Side-chain changes in a minibinder against a Klebsiella glycosyltransferase

The starting design was a 72-residue minibinder that laid two helices against a glycosyltransferase from Klebsiella pneumoniae, at a site made largely of loops and helices. All structures and changes in binding described here were predicted by computer, and none was measured in the lab.

Target sequence, possibly one domain of the enzyme: MEPSELQHKIKKILAVGRLTYQKNFHRLINLWSKIDSTGWELCIVGEGDDYESLINLCQRLELNNIKIKKPDKNIQLLYKESSVLVMTSRYEGLPMVLIESKNFGLPVIAFDCKTGPAEIISNDGYLVDYSNDCEFLIKLEKLMFNHELRKELSLNAIKNSKELLL

Starting binder sequence: MSLAERILKIGERFLKKAKKELGKDYKEYLKLMADDIKDYADWYGLNDELGEFAKDEGKEEFEKEIRKRLKR

In silico complex, binder last:
Amino acid sequence: MEPSELQHKIKKILAVGRLTYQKNFHRLINLWSKIDSTGWELCIVGEGDDYESLINLCQRLELNNIKIKKPDKNIQLLYKESSVLVMTSRYEGLPMVLIESKNFGLPVIAFDCKTGPAEIISNDGYLVDYSNDCEFLIKLEKLMFNHELRKELSLNAIKNSKELLL
Amino acid sequence: MSLAERILKIGERFLKKAKKELGKDYKEYLKLMADDIKDYADWYGLNDELGEFAKDEGKEEFEKEIRKRLKR
């Protein structure tokens, strides 16, 4: 992705993964409920057994700016237009979503779960101690409300993507 | 270099560190990697580019190939 294409990004938070215990989107939705998300959309792309539970959680928390969508071949457009990618997994193998985010200048925030996030995230995102919801909220709000920071991290992500050669 | 080779290179790098940190538990980590690669192929429309790893037995083939690389 070329740096000049960063102006296509909108106020959308992206999360991508199977809707399962491993990916723990329940934690993400609970965290989202604690942020002033006016004007923002949280887009969760995936499918899995947790779908109904996640929908029910959104309803229970009275959150109306979350979309849970099945994956399709247009997922790269979501990476291109989104402003931040989030990951709240309990554990990971090879979190390709964090690698792919770099190709699209997409700053990331993730918990430092076992394993992978620590090896991928550098000056292009935030790696948060796994047990620390408070730090995650502070850092996510910072990413959402500081456009200059997002632009800096996006440029770093594009630069870092060349090292991965994906 | 093909996409499959790029993914194997990244997977090998990450798994070397995981093996050092996790000992025998790295094998469960390798299974999770295979799952992630299969999802990546399916959801991003990259089945042709990922070849054997995108097929029904692709997880086992990925695991086998990574184990070979770790022995080098």

On the binder's first helix, Arg6 hydrogen-bonded to the backbone of target Leu165, Ile7 rested on target Met96, Ile10 and Phe14 met target Leu94, and Lys17 paired with target Glu119. On the second, Tyr29, Leu32, Met33 and Asp36 lined the target loop from Tyr91 to Leu94, and Asp39 formed a salt bridge with target Arg18. Three aromatic residues followed: Tyr40 against target Met96 and Glu100, Trp43 against target Arg18 and Pro71, and Tyr44 against target Ile75 and Tyr79. Each variant was made from, and compared with, the current lead, meaning the best design up to that point.

The first variant had proline in place of Arg13 and glutamate in place of Leu32, and it came out behind in the prediction. Glu32 kept leucine's contact with target Tyr91 and added a salt bridge to target Arg18 and a hydrogen bond to target Gln22. Arg13 had hardly engaged the target, but proline lacks the backbone NH that a helix relies on, and binder Arg6 lost its hydrogen bond. A disturbed first helix may have outweighed the new polar contacts.

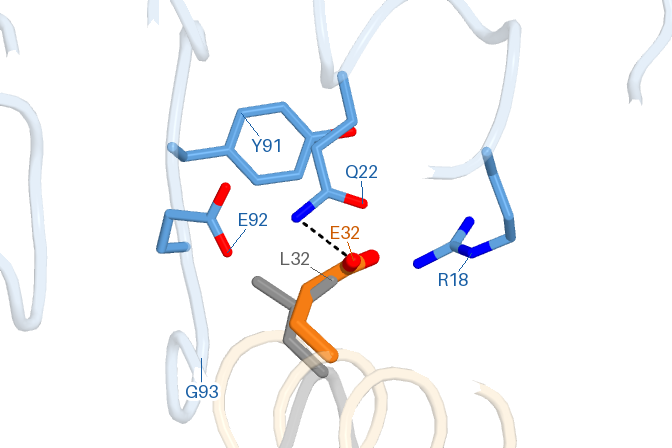
Glutamate (orange) in place of Leu32 (gray), with target Arg18, Gln22 and Tyr91 in blue. The close-ups each come from a single predicted structure, whose polar contacts are dashed; the text counts only contacts that most of the models share.

Asparagine in place of Gly11, tyrosine in place of Phe14 and phenylalanine in place of Tyr40 together left predicted affinity about the same. Asn11 only grazed the target, Tyr14 gave up target Gly116 and Ile120, and Phe40 stayed against target Met96 and Glu100 without the hydrogen bond to the latter. The hydroxyl of Tyr40 seemed dispensable here, although new contacts elsewhere may have compensated.

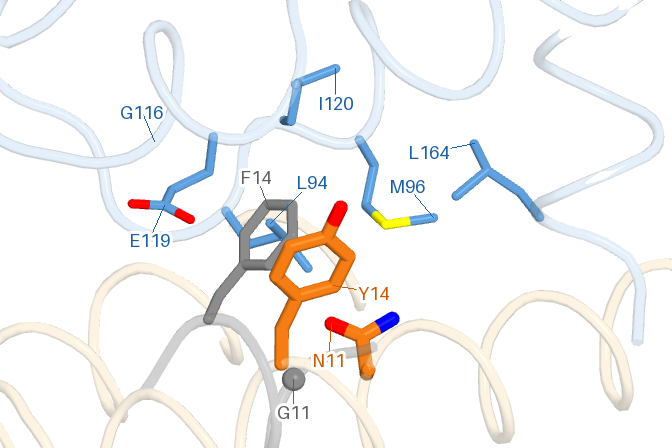
Tyrosine in place of Phe14 and asparagine in place of Gly11, near target Leu94, Met96 and Glu119.

Leucine in place of Ile7, with valine in place of Tyr44, was predicted to destabilize the complex. Leu7 met target Met96 just as isoleucine had. Valine, however, retained none of tyrosine's contacts with target Ile75, Tyr79 and Glu100, so its short reach was the likelier cause.

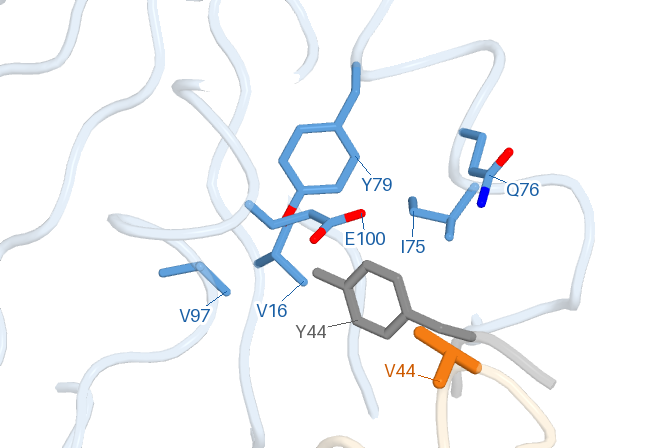
Valine in place of Tyr44, with target Ile75, Tyr79 and Glu100.

With phenylalanine in place of Tyr29 and tryptophan in place of Tyr44, the design came out roughly level in the prediction. Phe29 still lay against target Gly93 and Thr115 but had no hydroxyl to bond with them. Trp44 lost the hydrogen bond to target Tyr79 while spreading onto target Gln76 and Phe104, so broader packing may have offset the missing bonds.

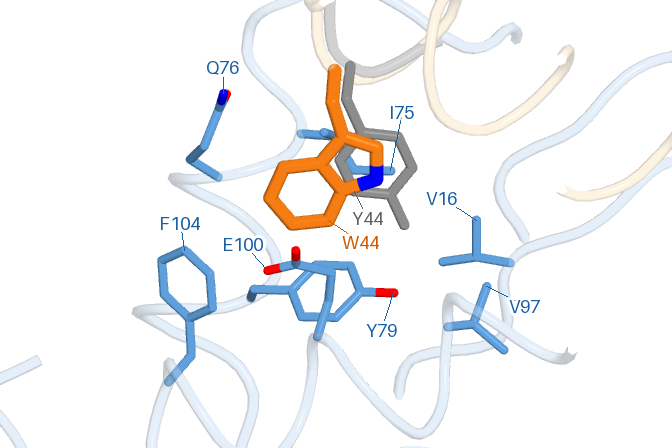
Tryptophan in place of Tyr44, with target Gln76, Tyr79 and Phe104.

The calculation was also largely indifferent to asparagine in place of Tyr29 with glutamine in place of Trp43. Asn29 preserved a hydrogen bond to target Thr115. Tryptophan had covered target Val16, Gly17, Arg18, Gly46 and Pro71, whereas glutamine reached only the proline, suggesting that the large ring contributed less than its footprint implied.

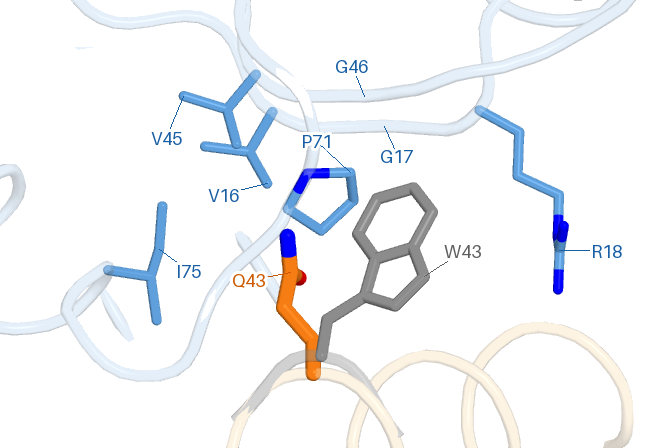
Glutamine in place of Trp43, with target Val16, Arg18 and Pro71.

A variant carrying alanine in place of Arg6, tyrosine in place of Glu21 and isoleucine in place of Met33 was expected to reduce affinity. Tyr21 removed a negative charge from beside target Glu119, and Ile33 kept methionine's contacts with target Gly93 and Leu94. Ala6 lost the hydrogen bond and most of the contact with target Leu165, a plausible cost that could not be separated from the other mutations.

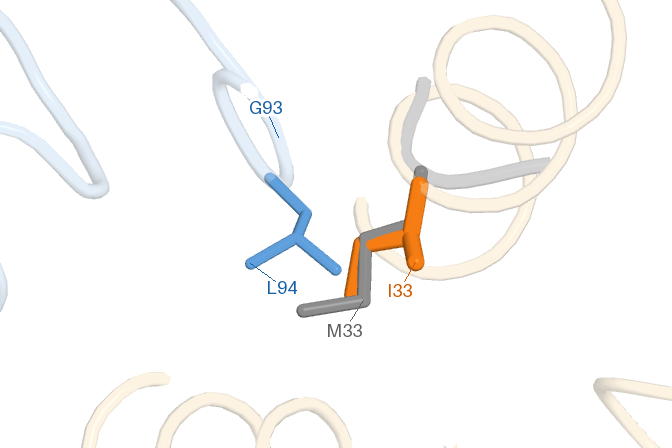
Isoleucine in place of Met33, beside target Gly93 and Leu94.

Next came isoleucine in place of Lys17, serine in place of Ala18 and phenylalanine in place of Asp36, a combination strongly disfavored by the calculation. The binder could no longer be placed reliably, leaving only the old contacts as evidence. Asp36 had paired with target Lys23 and bonded to the backbone of target Gly93 and Leu94, neither of which a phenyl ring can do. Removing the salt bridge from Lys17 to target Glu119 may have compounded the loss.

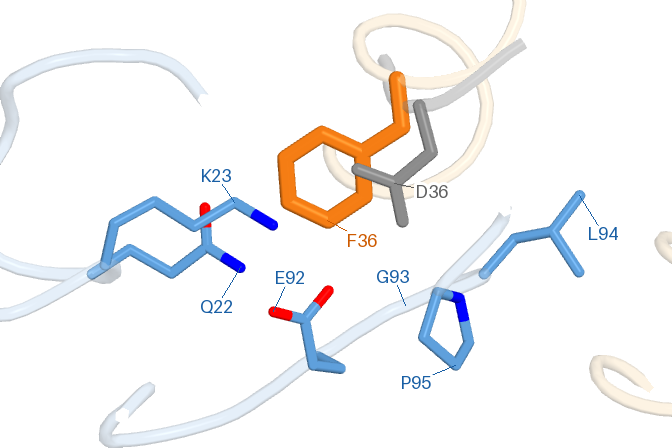
Phenylalanine in place of Asp36, with target Lys23, Gly93 and Leu94.

Tyrosine in place of both Phe14 and Leu32 came out behind in the prediction. Tyr14 lost touch with target Gly116, while Tyr32 kept target Tyr91 and added target Glu92. These small differences did not readily explain the result.

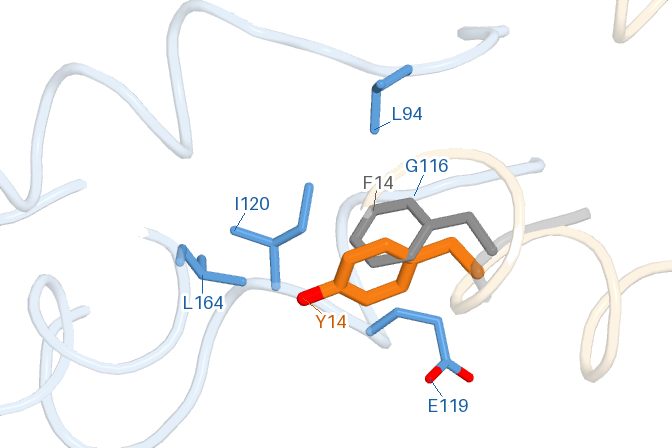
Tyrosine in place of Phe14, with target Leu94, Glu119 and Ile120.

Methionine in place of Ala34 and phenylalanine in place of Trp43 made little difference to computed affinity. Position 34 had no lasting contact with the target in either form, and Phe43 covered the same target residues as tryptophan, so the smaller ring appeared to be an adequate substitute. The starting design remained the current lead.

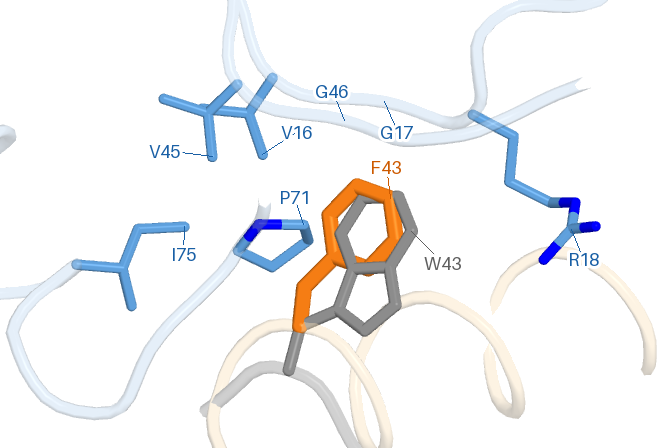
Phenylalanine in place of Trp43, with target Val16, Arg18 and Pro71.

Methionine in place of Phe14, together with glutamine in place of Trp43, was favored by the calculation, and both mutations were carried forward. The flexible methionine left target Leu94 and Ile120 and picked up target Thr115, while Gln43 again kept only target Pro71. The whole binder shifted: Arg6 now bonded to target Asn103, Ile10 reached target Ile99 and Ile120, and Tyr44 bonded to the backbone of target Gly17 and Val45. Shedding two rigid rings may have allowed this new seating. Gln43 had brought no gain in its earlier pairing, which hinted at a role for Met14 or for the combination.

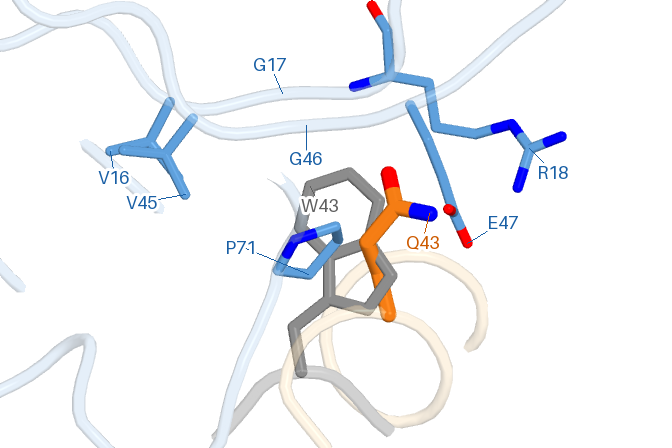
Glutamine in place of Trp43, with target Gly17, Arg18, Val45 and Pro71.

On this new lead, phenylalanine in place of both Met14 and Gln43 was predicted to destabilize the complex. The rings recovered the original aromatic contacts, but the binder moved again, separating Arg6 from target Asn103 and Ile10 from target Ile120. This supported the idea that overall seating mattered more than the area those two side chains covered.

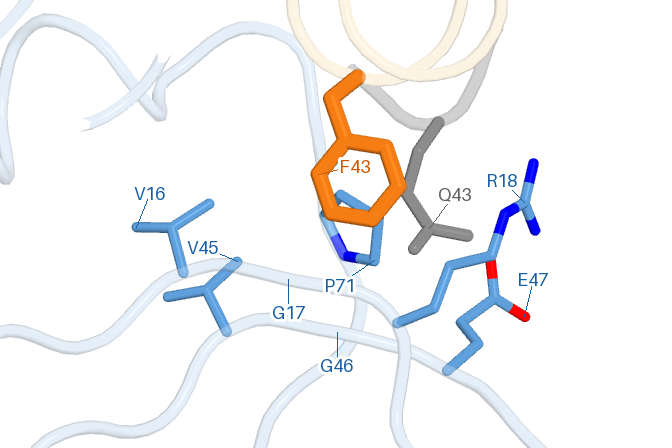
Phenylalanine in place of Gln43, with target Val16, Arg18 and Pro71.

Tyrosine in place of Met14 and glutamine in place of Tyr44 put the design far behind in the prediction. Tyr44 had rested on target Val16, Pro71 and Ile75 while bonding to the target backbone, and glutamine offered only a hydrogen bond to target Tyr79. Tyr14 moved onto target Leu94 and Ile120 as the binder shifted, so either mutation could have helped undo the lead's arrangement.

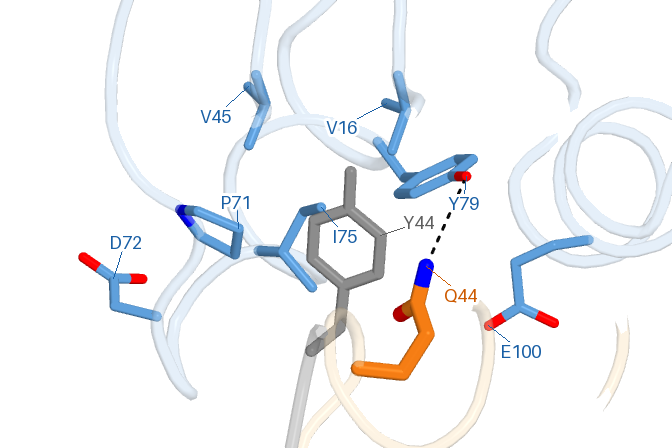
Glutamine in place of Tyr44, with target Val16, Pro71, Ile75 and Tyr79.

Valine in place of both Leu3 and Asn47 was expected to reduce affinity. Leu3 had brushed target Met96, Ile99 and Glu100, and the shorter valine fell out of reach, while Val47, in a binder loop, only skimmed target Glu100. Such marginal contacts explained little, though valine's low preference for helices may have mattered at position 3.

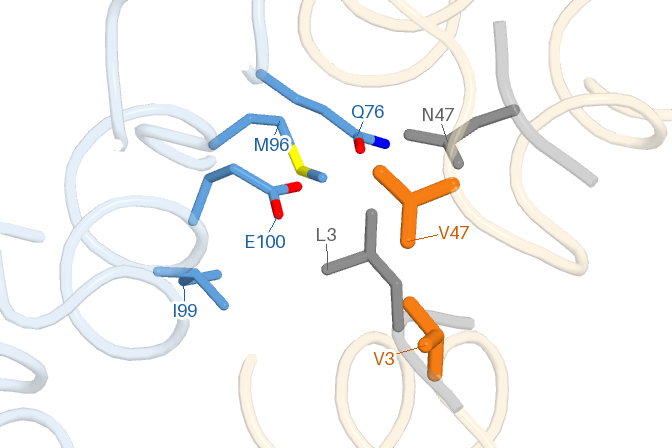
Valine in place of Leu3 and of Asn47, with target Met96, Ile99 and Glu100.

The variant with tyrosine in place of Met33, leucine in place of Gln43 and aspartate in place of Asn47 was disfavored by the calculation. Tyr33 kept target Gly93 and Leu94, and Asp47 stayed clear of the target, but Leu43 let go of target Pro71. Hydrogen bonds from Arg6 to target Asn103 and from Tyr29 to target Thr115 also vanished, so the cost may have been spread across the interface.

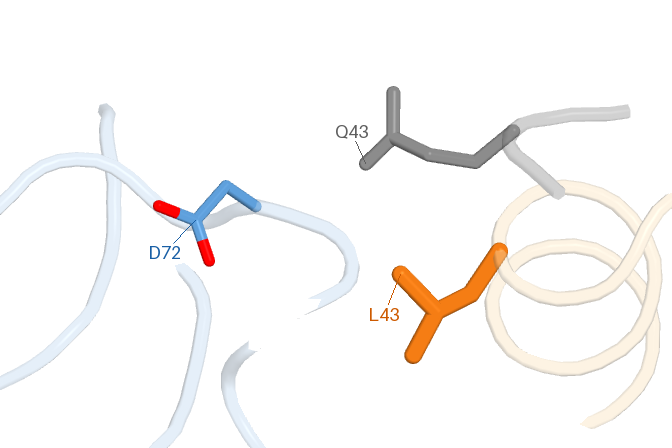
Leucine in place of Gln43 near target Asp72, with the old binder superimposed on the new pose.

Tyrosine in place of Leu3 and histidine in place of Arg13 were expected to enhance affinity, and this variant became the current lead. Where leucine had made glancing contact, Tyr3 settled against target Met96, Ile99 and Glu100 and hydrogen-bonded to the glutamate. His13 had no persistent target partner. The contacts pointed to tyrosine, whose ring and hydroxyl suit a greasy patch edged by a carboxylate, but it was never tested alone.

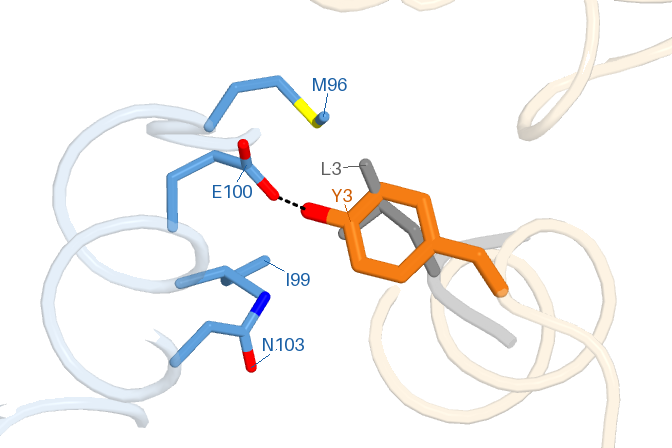
Tyrosine in place of Leu3, with target Met96, Ile99 and Glu100.

Glutamine in place of Arg6, combined with arginine in place of Asp36, was predicted to destabilize the complex severely, and no dependable binding arrangement emerged. Arg6 had been bonded to target Asn103 and the backbone of target Ser161. Asp36 sat near target Glu92, so a positive charge might have looked attractive, but arginine is much longer and cannot accept hydrogen bonds from a backbone as aspartate can. Both variants lacking Asp36 lost a reliable placement, which implicated that residue without isolating it.

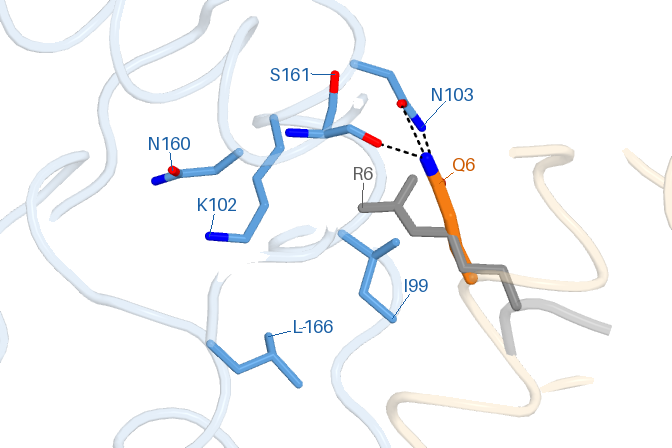
Glutamine in place of Arg6, with target Asn103 and Ser161.

Histidine in place of Tyr29, serine in place of Asp35 and lysine in place of Asn47 came out ahead in the prediction, and all three passed into the current lead. His29 added a hydrogen bond to target Thr115, which tyrosine by then merely leaned on, and binder Tyr44 gained packing against target Gly17 and Val45. Ser35 and Lys47 made no lasting target contact, although they made the binder less negative, which might have helped near the target's glutamates.

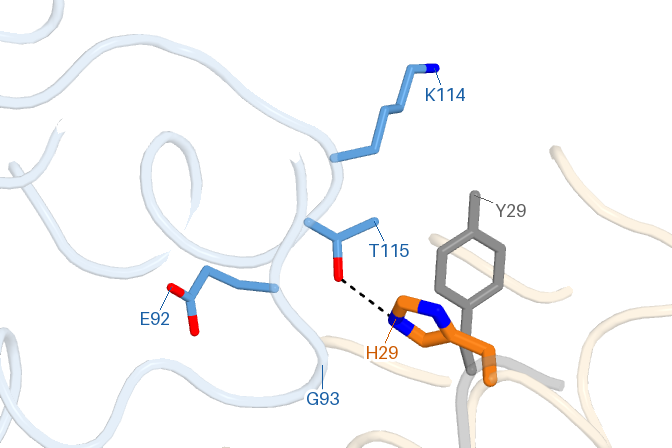
Histidine in place of Tyr29, with target Glu92, Gly93 and Thr115.

Arginine in place of His13, glutamate in place of Asp39 and phenylalanine in place of Leu50 were together disfavored by the calculation. Arg13 found no steady partner, Glu39 preserved the salt bridge to target Arg18, and Phe50 made firmer contact with target Met96. Yet the unmutated Tyr44 lost its bonds to the backbone of target Gly17 and Val45, an indirect change that may have accounted for the result.

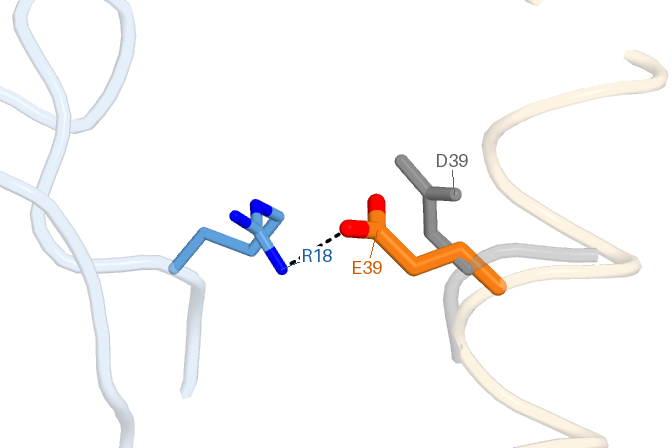
Glutamate in place of Asp39, beside target Arg18.

Valine in place of Ile7, proline in place of His13 and leucine in place of Tyr44 were expected to reduce affinity greatly. Val7 kept target Met96 but lost target Ile99, and Leu44 retained only target Ile75, with no hydroxyl for the backbone bonds. Proline again risked distorting the first helix, so all three mutations could have contributed.

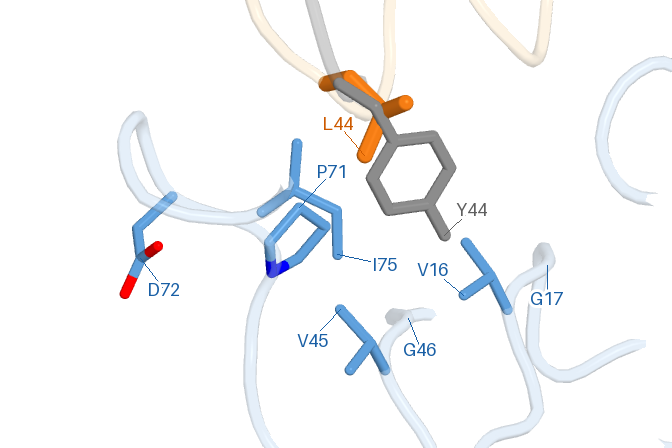
Leucine in place of Tyr44, with target Gly17, Val45 and Ile75.

The best design overall came out far ahead of the start in the prediction, with a confidently modelled interface. It had tyrosine in place of Leu3, histidine in place of Arg13, methionine in place of Phe14, histidine in place of Tyr29, serine in place of Asp35, glutamine in place of Trp43 and lysine in place of Asn47.

Final binder sequence: MSYAERILKIGEHMLKKAKKELGKDYKEHLKLMASDIKDYADQYGLKDELGEFAKDEGKEEFEKEIRKRLKR

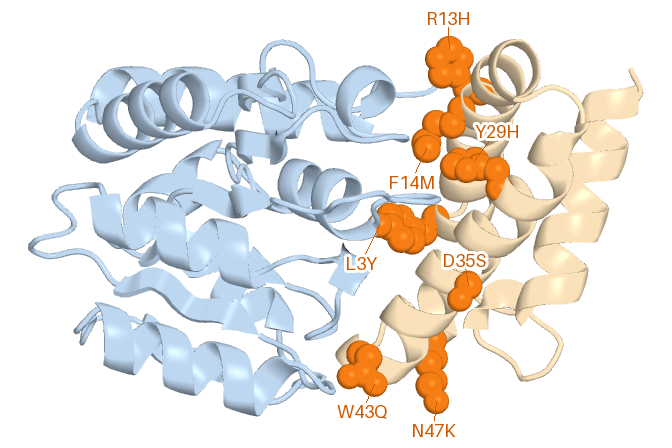
The final complex, with the target pale blue, the binder pale orange and side chains that differ from the start as orange spheres.

Against this target, the predictions favored a second helix that hydrogen-bonded to the target backbone in two places: a short acidic side chain at 36 for target Gly93 and Leu94, and tyrosine at 44 for target Gly17 and Val45. Around these lay an acid at 39 for target Arg18, an aromatic ring at 40 against target Met96, and histidine at 29 bonding to target Thr115. On the first helix, they favored hydrophobic side chains at 7, 10 and 14 over target Leu94, Met96 and Ile99, with Tyr3 bonding to target Glu100 and Arg6 to the backbone of target Ser161. Flexible methionine and glutamine at 14 and 43 were preferred, as a pair, to aromatic rings. Although mutations were always tested in groups, the predictions argued consistently against proline in the first helix, a bulky replacement for Asp36 and a non-aromatic side chain at 44.